# Mutations in a nanobody modelled against a cnidarian restricted protein

The target was a cnidarian restricted protein from *Clytia hemisphaerica*, and the sequence used may represent a single domain of it.

Target sequence: MVLFGGRTSQYLLLLLLSIVPINASKYWQKIPENNHGIQPTTIVNEAEDLQPNNLVLFIPILSNEWIVQLHFKLLAEHAGESKWCNIIHVTKGQNNIVYGDRTPAIFFDKTTMRLGIGSAVNGSKNYARYPTVQYNTEYNVEIHQRDKSGGVYKYSILLNGEEIHSIDNTQAQQFYDMKVYISDPWFPACNGWIKHVKITNFL

Starting nanobody (VHH, 116 residues): EVQLVESGGGLVQAGGSLGLSCSASGLTFSRSLMGWYRQAPGKQREFVARIVVSGNTNYADTVKGRFTISRDNAKNTVYLQMNSLKPEDTAVYYCSSIGSGLIEYWGQGTLVTVSS

Computed backbone of the complex, before any changes:
Amino acid sequence: MVLFGGRTSQYLLLLLLSIVPINASKYWQKIPENNHGIQPTTIVNEAEDLQPNNLVLFIPILSNEWIVQLHFKLLAEHAGESKWCNIIHVTKGQNNIVYGDRTPAIFFDKTTMRLGIGSAVNGSKNYARYPTVQYNTEYNVEIHQRDKSGGVYKYSILLNGEEIHSIDNTQAQQFYDMKVYISDPWFPACNGWIKHVKITNFL
Amino acid sequence: EVQLVESGGGLVQAGGSLGLSCSASGLTFSRSLMGWYRQAPGKQREFVARIVVSGNTNYADTVKGRFTISRDNAKNTVYLQMNSLKPEDTAVYYCSSIGSGLIEYWGQGTLVTVSS
């Protein structure tokens, strides 16, 4: 049998490769994790402008295990002298007085163009990560605290489907009478909008 | 037990108005996010309006300027005032709440029919 150029086999390989998602990690993150039958609760459906001091709801009991998801877009620099503005703040009641006052809270610093994503992790009231963002760009942020083993939880942050940080949280706690602000009363609201805000509370 | 009971549905001519009410019990009403959704035959349930604890409101684009959501915490009641009704507003309207435990609660619905 004379060897032919394998253009048909190369074309078939390209077709097979085109079926596989380019971002395999994002594809696997879309496959259902074991959520114990718990569905996300949609807090915000369509895009809405961020408004300061906007208490949306109360969460009577927030589990050690949870997910907070949202999409947002910053349109321009926020007004006023504060470098920080708030996008969302889930709190026991205060800005940052006790463990659980940020679980999570998301801010933006107009002087550095960085988010401030803070949560109660490993004894820190504000365990914070600072990814860089741009105006007029939509971002999908997911913050997960998921059961790992033996009382240890995996705390992770995804930005546009990519895990940009994770750490074991050995001091996860259940918190009571939590408040959800979009946006909070302690900082100006960021100049932008939020949509598809979902909270999954694994109780 | 949480109960949400809608009322005020009926038949109305296009261009007309109709007011819906939803009475809530078994939840701490003043601490709850309240909303209205609707479902036309053969379609998915869709968001209509929401009123949050602070009193701020949000609407689906298809109803902005025509519908108004409001709440009366003393009466544990949320309202939907629907003006300039169109045949495409014909649907079963459901009251919703997000309260205790982030559990979504739903009423049984009230039918609104808008005739042309």

The site on the target comprised strand residues Thr41 to Ile43, Asn54 to Ile59, Ile199 and Asn201, together with neighbouring loops bearing Asn45, Glu48, Pro60 and Asp177. Numbering is sequential along each chain and follows no antibody scheme.

All structures and outcomes described here were predicted by computation, and none was tested experimentally. Each candidate carried one mutation and was compared with the working design, the best sequence up to that point.

## Val53→Phe

In the nanobody's CDR2, Val53 lay against target Leu55, Val56 and Phe58, its backbone hydrogen-bonded to that of Val56. The phenylalanine candidate was predicted to bind far worse. No reliable placement on the target emerged, possibly because the ring was too large for this closely fitted position.

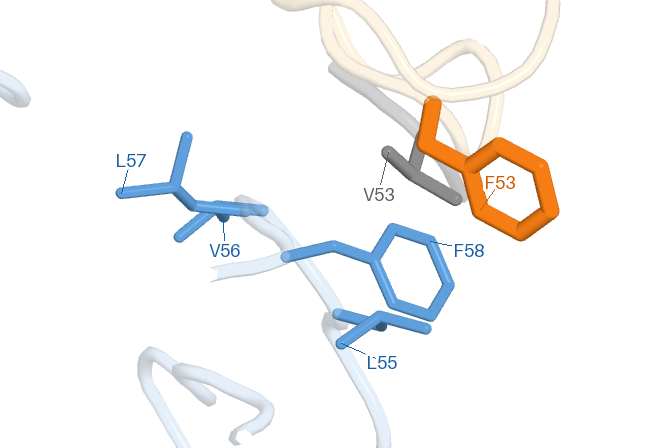
Val53→Phe beside target Leu55, Val56, Leu57 and Phe58, with the old side chain gray, the new one orange and target residues blue. Throughout, dashed lines are the polar contacts of just the one model drawn; a bond that most other predictions lack is treated as absent in the text.

## Arg31→Val

Arg31 of CDR1 rested on target Phe58 and formed a salt bridge with Asp177. With valine there, the nanobody was predicted to bind more weakly. The Phe58 contact survived, so the missing charge pair was the likely cost.

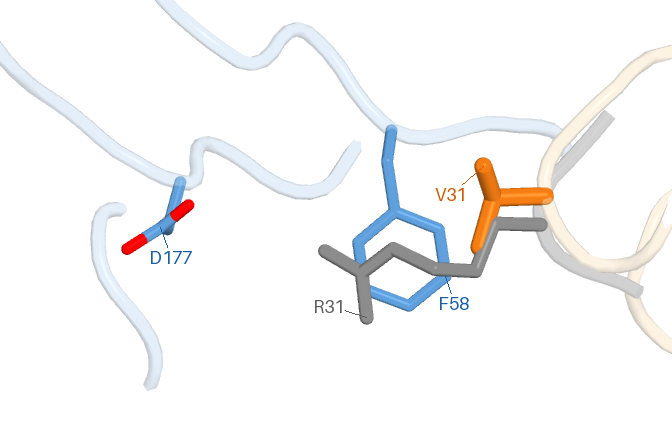
Arg31→Val with target Phe58 and Asp177.

## Val52→Asp

CDR2 residue Val52 made a nonpolar contact with target Val56. Aspartate was predicted to bind much worse. The complex could not be modelled with confidence; burying a carboxylate against a hydrophobic side chain was probably unfavorable.

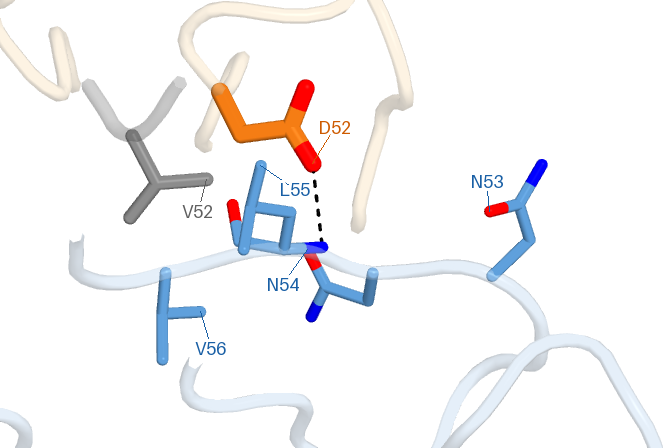
Val52→Asp near target Asn53 to Val56.

## Val53→Ile

Isoleucine added one carbon to binder Val53, which adjoined target Leu55, Val56 and Phe58. This candidate was predicted to bind worse. It also reached Leu57 but lost the backbone hydrogen bond to Val56, suggesting that even modest extra bulk pushed the chains apart.

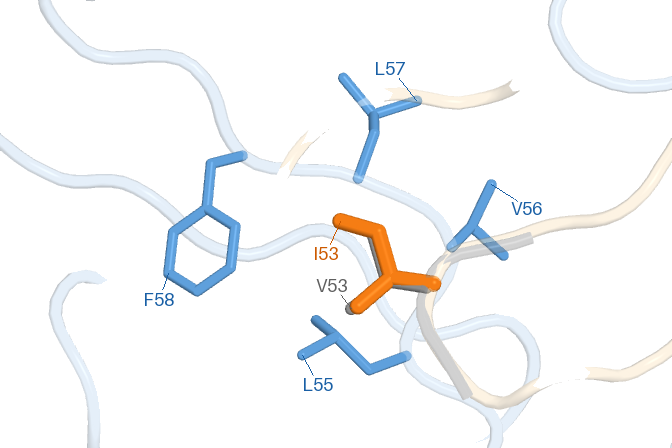
Val53→Ile against target Leu55 to Phe58.

## Leu33→Gly

Leu33 in CDR1 only grazed target Ile43, Val56 and Leu57. Removing its side chain weakened predicted binding. Glycine retained a marginal contact with Val56, while binder Phe47 met target Glu46 and binder Arg50 met Val44 but lost its hydrogen bond to Asn45. Leucine may have been filling space over the hydrophobic patch.

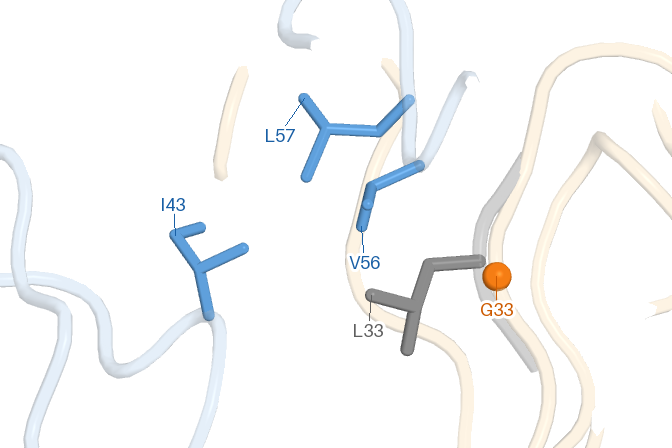
Leu33→Gly opposite target Ile43, Val56 and Leu57.

## Ser54→Glu

Ser54 of CDR2 touched target Asn54 and Leu55, hydrogen-bonding to the former and pairing backbones with the latter. The glutamate version was predicted to bind more weakly. It kept the Leu55 interactions but lost those with Asn54, which apparently suited a short hydroxyl side chain better.

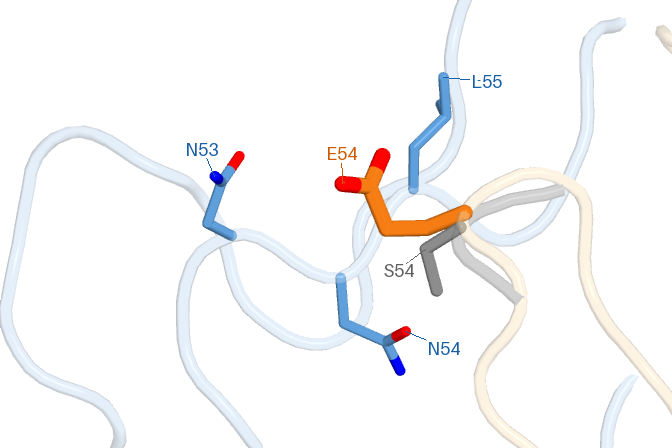
Ser54→Glu beside target Asn53, Asn54 and Leu55.

## Ser100→Val

In CDR3, Ser100 was just within reach of target Pro60. Valine left predicted binding about the same and was not retained. It sat more fully against Pro60, and framework Tyr37 gained a hydrogen bond to target Asn45, but these additions brought no evident benefit.

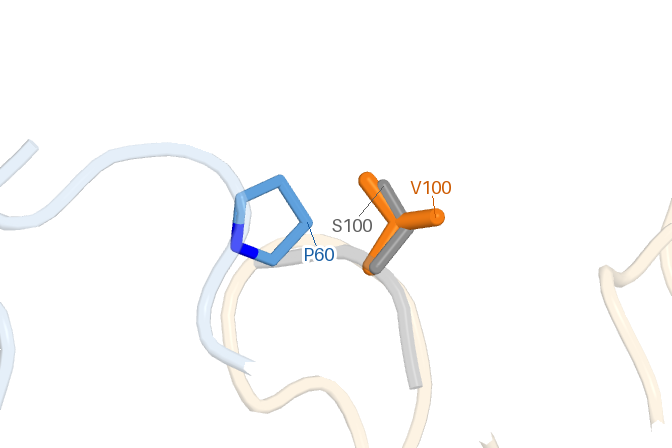
Ser100→Val next to target Pro60.

## Ile98→Trp

Ile98, also in CDR3, leaned on target Thr41. A tryptophan here was predicted to bind worse. It contacted Thr42 as well as Thr41, so lost contacts did not explain the result; the large ring may have fitted the strand less comfortably.

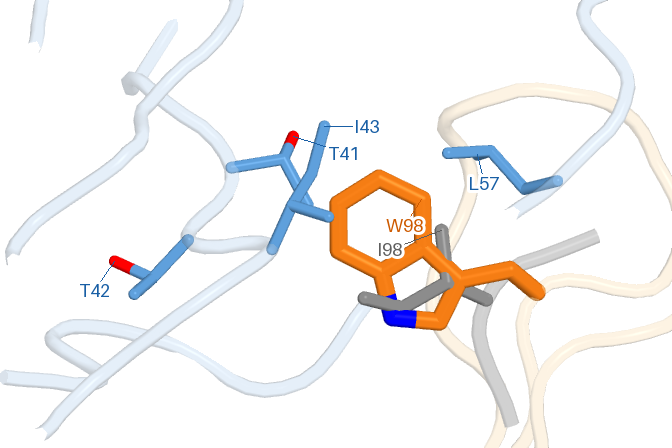
Ile98→Trp with target Thr41, Thr42, Ile43 and Leu57.

## Asn58→Asp

Binder Asn58, at the end of CDR2, lay against target Glu48. Predicted binding weakened with aspartate. The contact persisted but now brought negative charges together, and their repulsion was the probable cause.

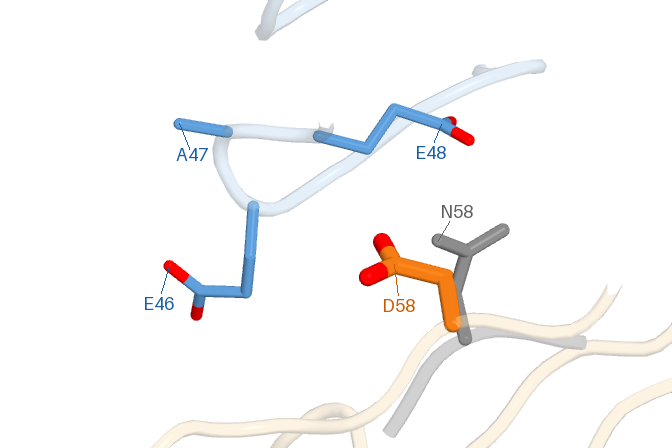
Asn58→Asp near target Glu46, Ala47 and Glu48.

## Asn58→Thr

Threonine replaced the same asparagine beside target Glu48. The candidate was predicted to bind about equally well, and the working design was unchanged. Thr58 hydrogen-bonded to Glu48 and binder Arg50 touched target Val44. However, Arg50 lost its hydrogen bonds to the Ile43 backbone and Asn45, and binder Leu102 left target Asn201. Gains and losses may have cancelled.

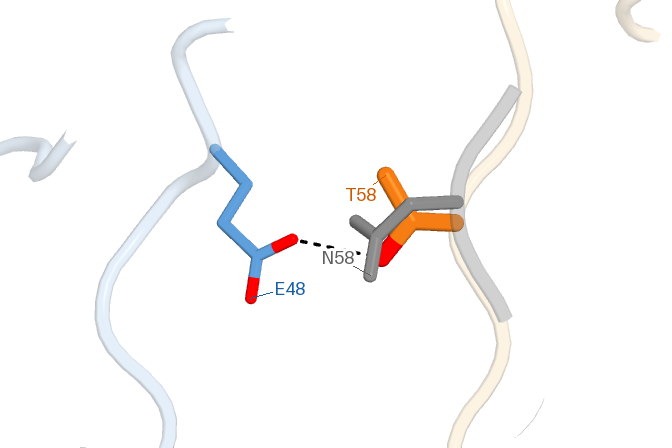
Asn58→Thr beside target Glu48.

## Arg31→Ser

Binder Arg31, the partner of target Phe58 and Asp177, was shortened to serine. The result was predicted to bind worse. Like valine, serine touched Phe58 without forming a salt bridge, again implicating the positive charge.

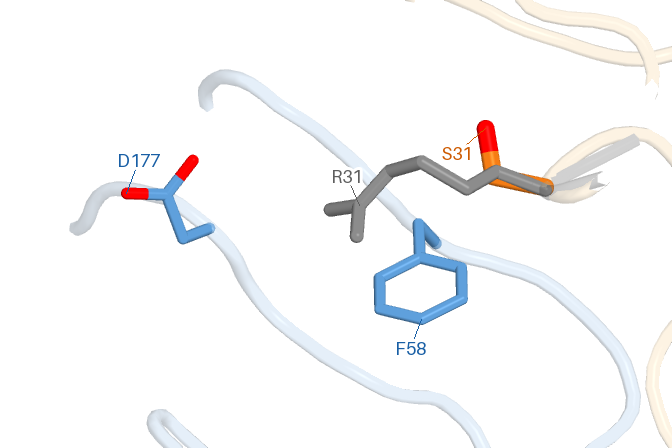
Arg31→Ser with target Phe58 and Asp177.

## Asn58→Gly

This mutation removed the binder's Asn58 side chain from its contact with target Glu48. The nanobody was predicted to bind more tightly and became the working design. Gly58 scarcely reached Glu48, and the hydrogen bond to target Asn45 now came from binder Tyr37 instead of Arg50. The vacated space may have let Glu48 approach Arg50, with which it formed a salt bridge in this design.

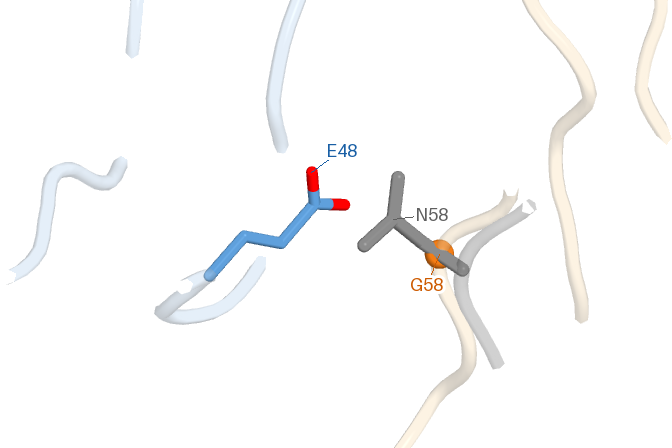
Asn58→Gly opposite target Glu48.

## Arg31→Phe

In the Gly58 background, phenylalanine replaced the binder arginine that spanned target Phe58 and Asp177. This candidate was predicted to bind far more weakly. The ring met Phe58 but, like valine and serine, could not pair with Asp177. The contacts did not show why the penalty was larger.

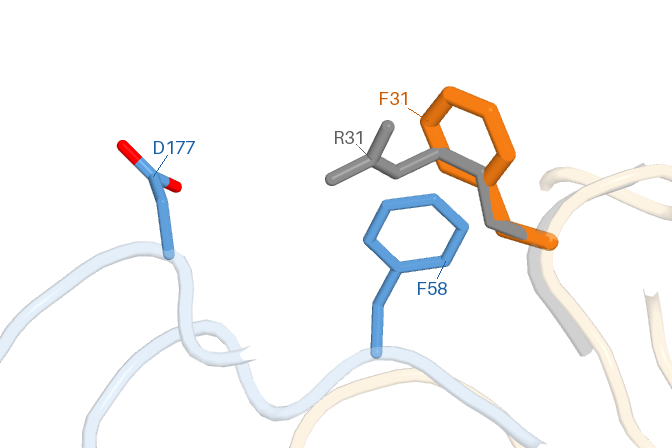
Arg31→Phe with target Phe58 and Asp177.

## Ile98→Gln

Glutamine put a polar group where binder Ile98 had rested on target Thr41. It was predicted to bind worse. Gln98 kept that contact and hydrogen-bonded to the Thr42 backbone, while binder Glu104 lost touch with Thr41. Together with the tryptophan result, this suggested a preference for a compact aliphatic residue.

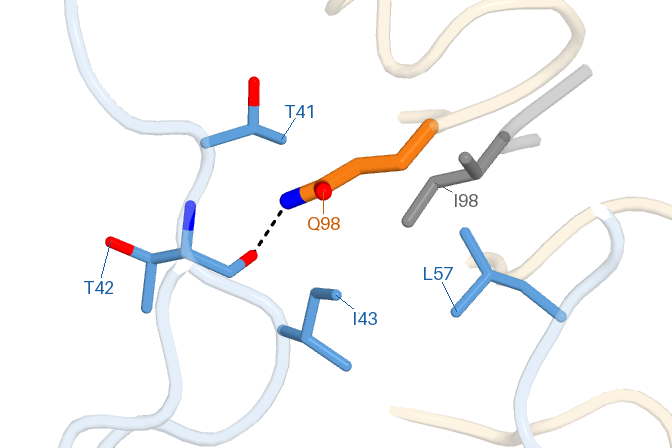
Ile98→Gln with target Thr41, Thr42, Ile43 and Leu57.

## Arg50→Lys

In the working design, Arg50 of CDR2 hydrogen-bonded to the target's Ile43 backbone and formed a salt bridge with Glu48. The lysine candidate was predicted to bind better and was carried forward with Gly58. Both interactions remained, leaving the gain unexplained by contacts, although the smaller charged group may have been easier to accommodate.

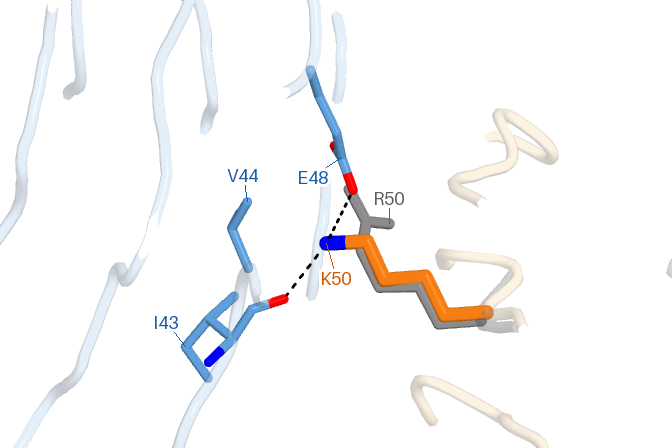
Arg50→Lys near target Ile43, Val44 and Glu48.

## Ser100→Asp

Aspartate introduced a charge at binder Ser100, which only brushed target Pro60. Predicted binding was essentially unchanged, and serine stayed. The contact remained marginal, consistent with a peripheral position that tolerated both valine and aspartate.

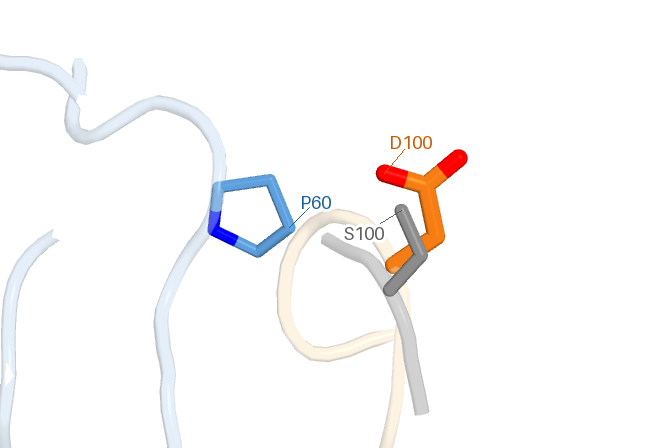
Ser100→Asp next to target Pro60.

## Val52→Thr

Threonine exchanged a methyl for a hydroxyl in binder Val52, the neighbour of target Val56. This candidate was predicted to bind more tightly and became the working design.

Thr52 kept the Val56 contact and also touched and hydrogen-bonded to target Asn54, while binder Ser54 and Asn56 gave up their hydrogen bonds to that residue. Binder Arg31 gained a backbone hydrogen bond to Phe58, Leu33 settled against Ile43 and Val56, and Lys50 lost its salt bridge with Glu48. Unlike aspartate, threonine offered polarity without charge and preserved valine's shape, which probably suited a position between polar and nonpolar neighbours.

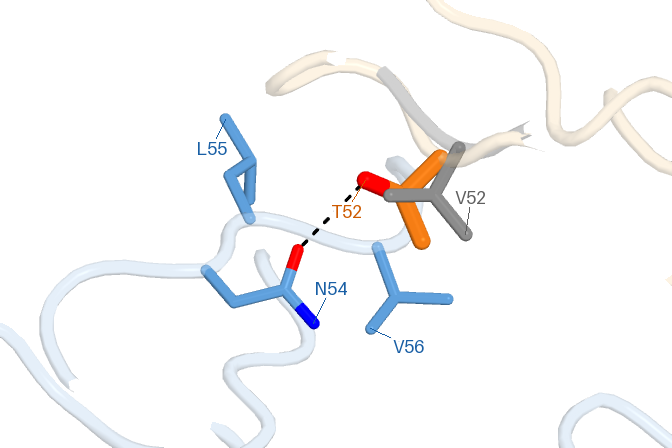
Val52→Thr against target Asn54, Leu55 and Val56.

## Final design

The best design overall, Arg50→Lys/Val52→Thr/Asn58→Gly, was predicted to bind far better than the starting nanobody, and its interface was modelled with confidence.

Final sequence: EVQLVESGGGLVQAGGSLGLSCSASGLTFSRSLMGWYRQAPGKQREFVAKITVSGNTGYADTVKGRFTISRDNAKNTVYLQMNSLKPEDTAVYYCSSIGSGLIEYWGQGTLVTVSS

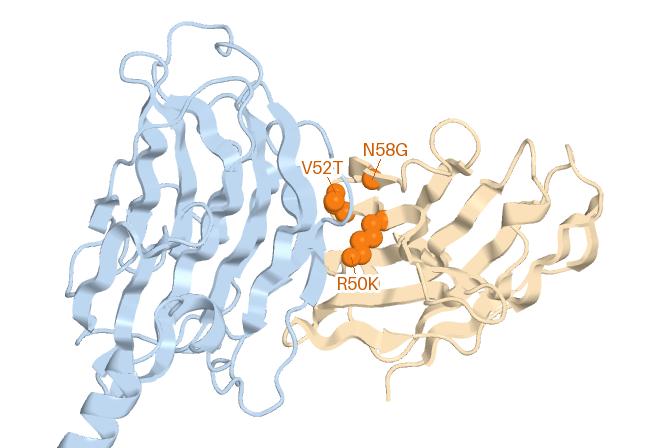
The final complex, with the target pale blue, the binder pale orange and side chains that differ from the start shown as orange spheres.

## What the predictions favored

The predictions favored a CDR2 that paired its backbone with target Leu55 and Val56 through compact residues: threonine at binder position 52, valine at 53 and serine at 54. They also favored arginine at 31, covering target Phe58 and reaching Asp177, leucine at 33 over Ile43, Val56 and Leu57, and isoleucine at 98 against Thr41 and Leu57.

Lysine was preferred at binder position 50, where it finally hydrogen-bonded to the target's Thr42 backbone and Asn45, and glycine at 58. Binder Tyr37 and Phe47 met Asn45, and Leu102 contacted Thr41, Ile59 and Ile199, although none of these binder positions was varied. Position 100 tolerated both substitutions tried.

The changes to avoid, by these predictions, were added bulk at 53, acidic residues at 52, 54 or 58, loss of the charge at 31 or the side chain at 33, and a large aromatic or polar residue at 98. Extra contacts alone did not reliably improve predicted binding.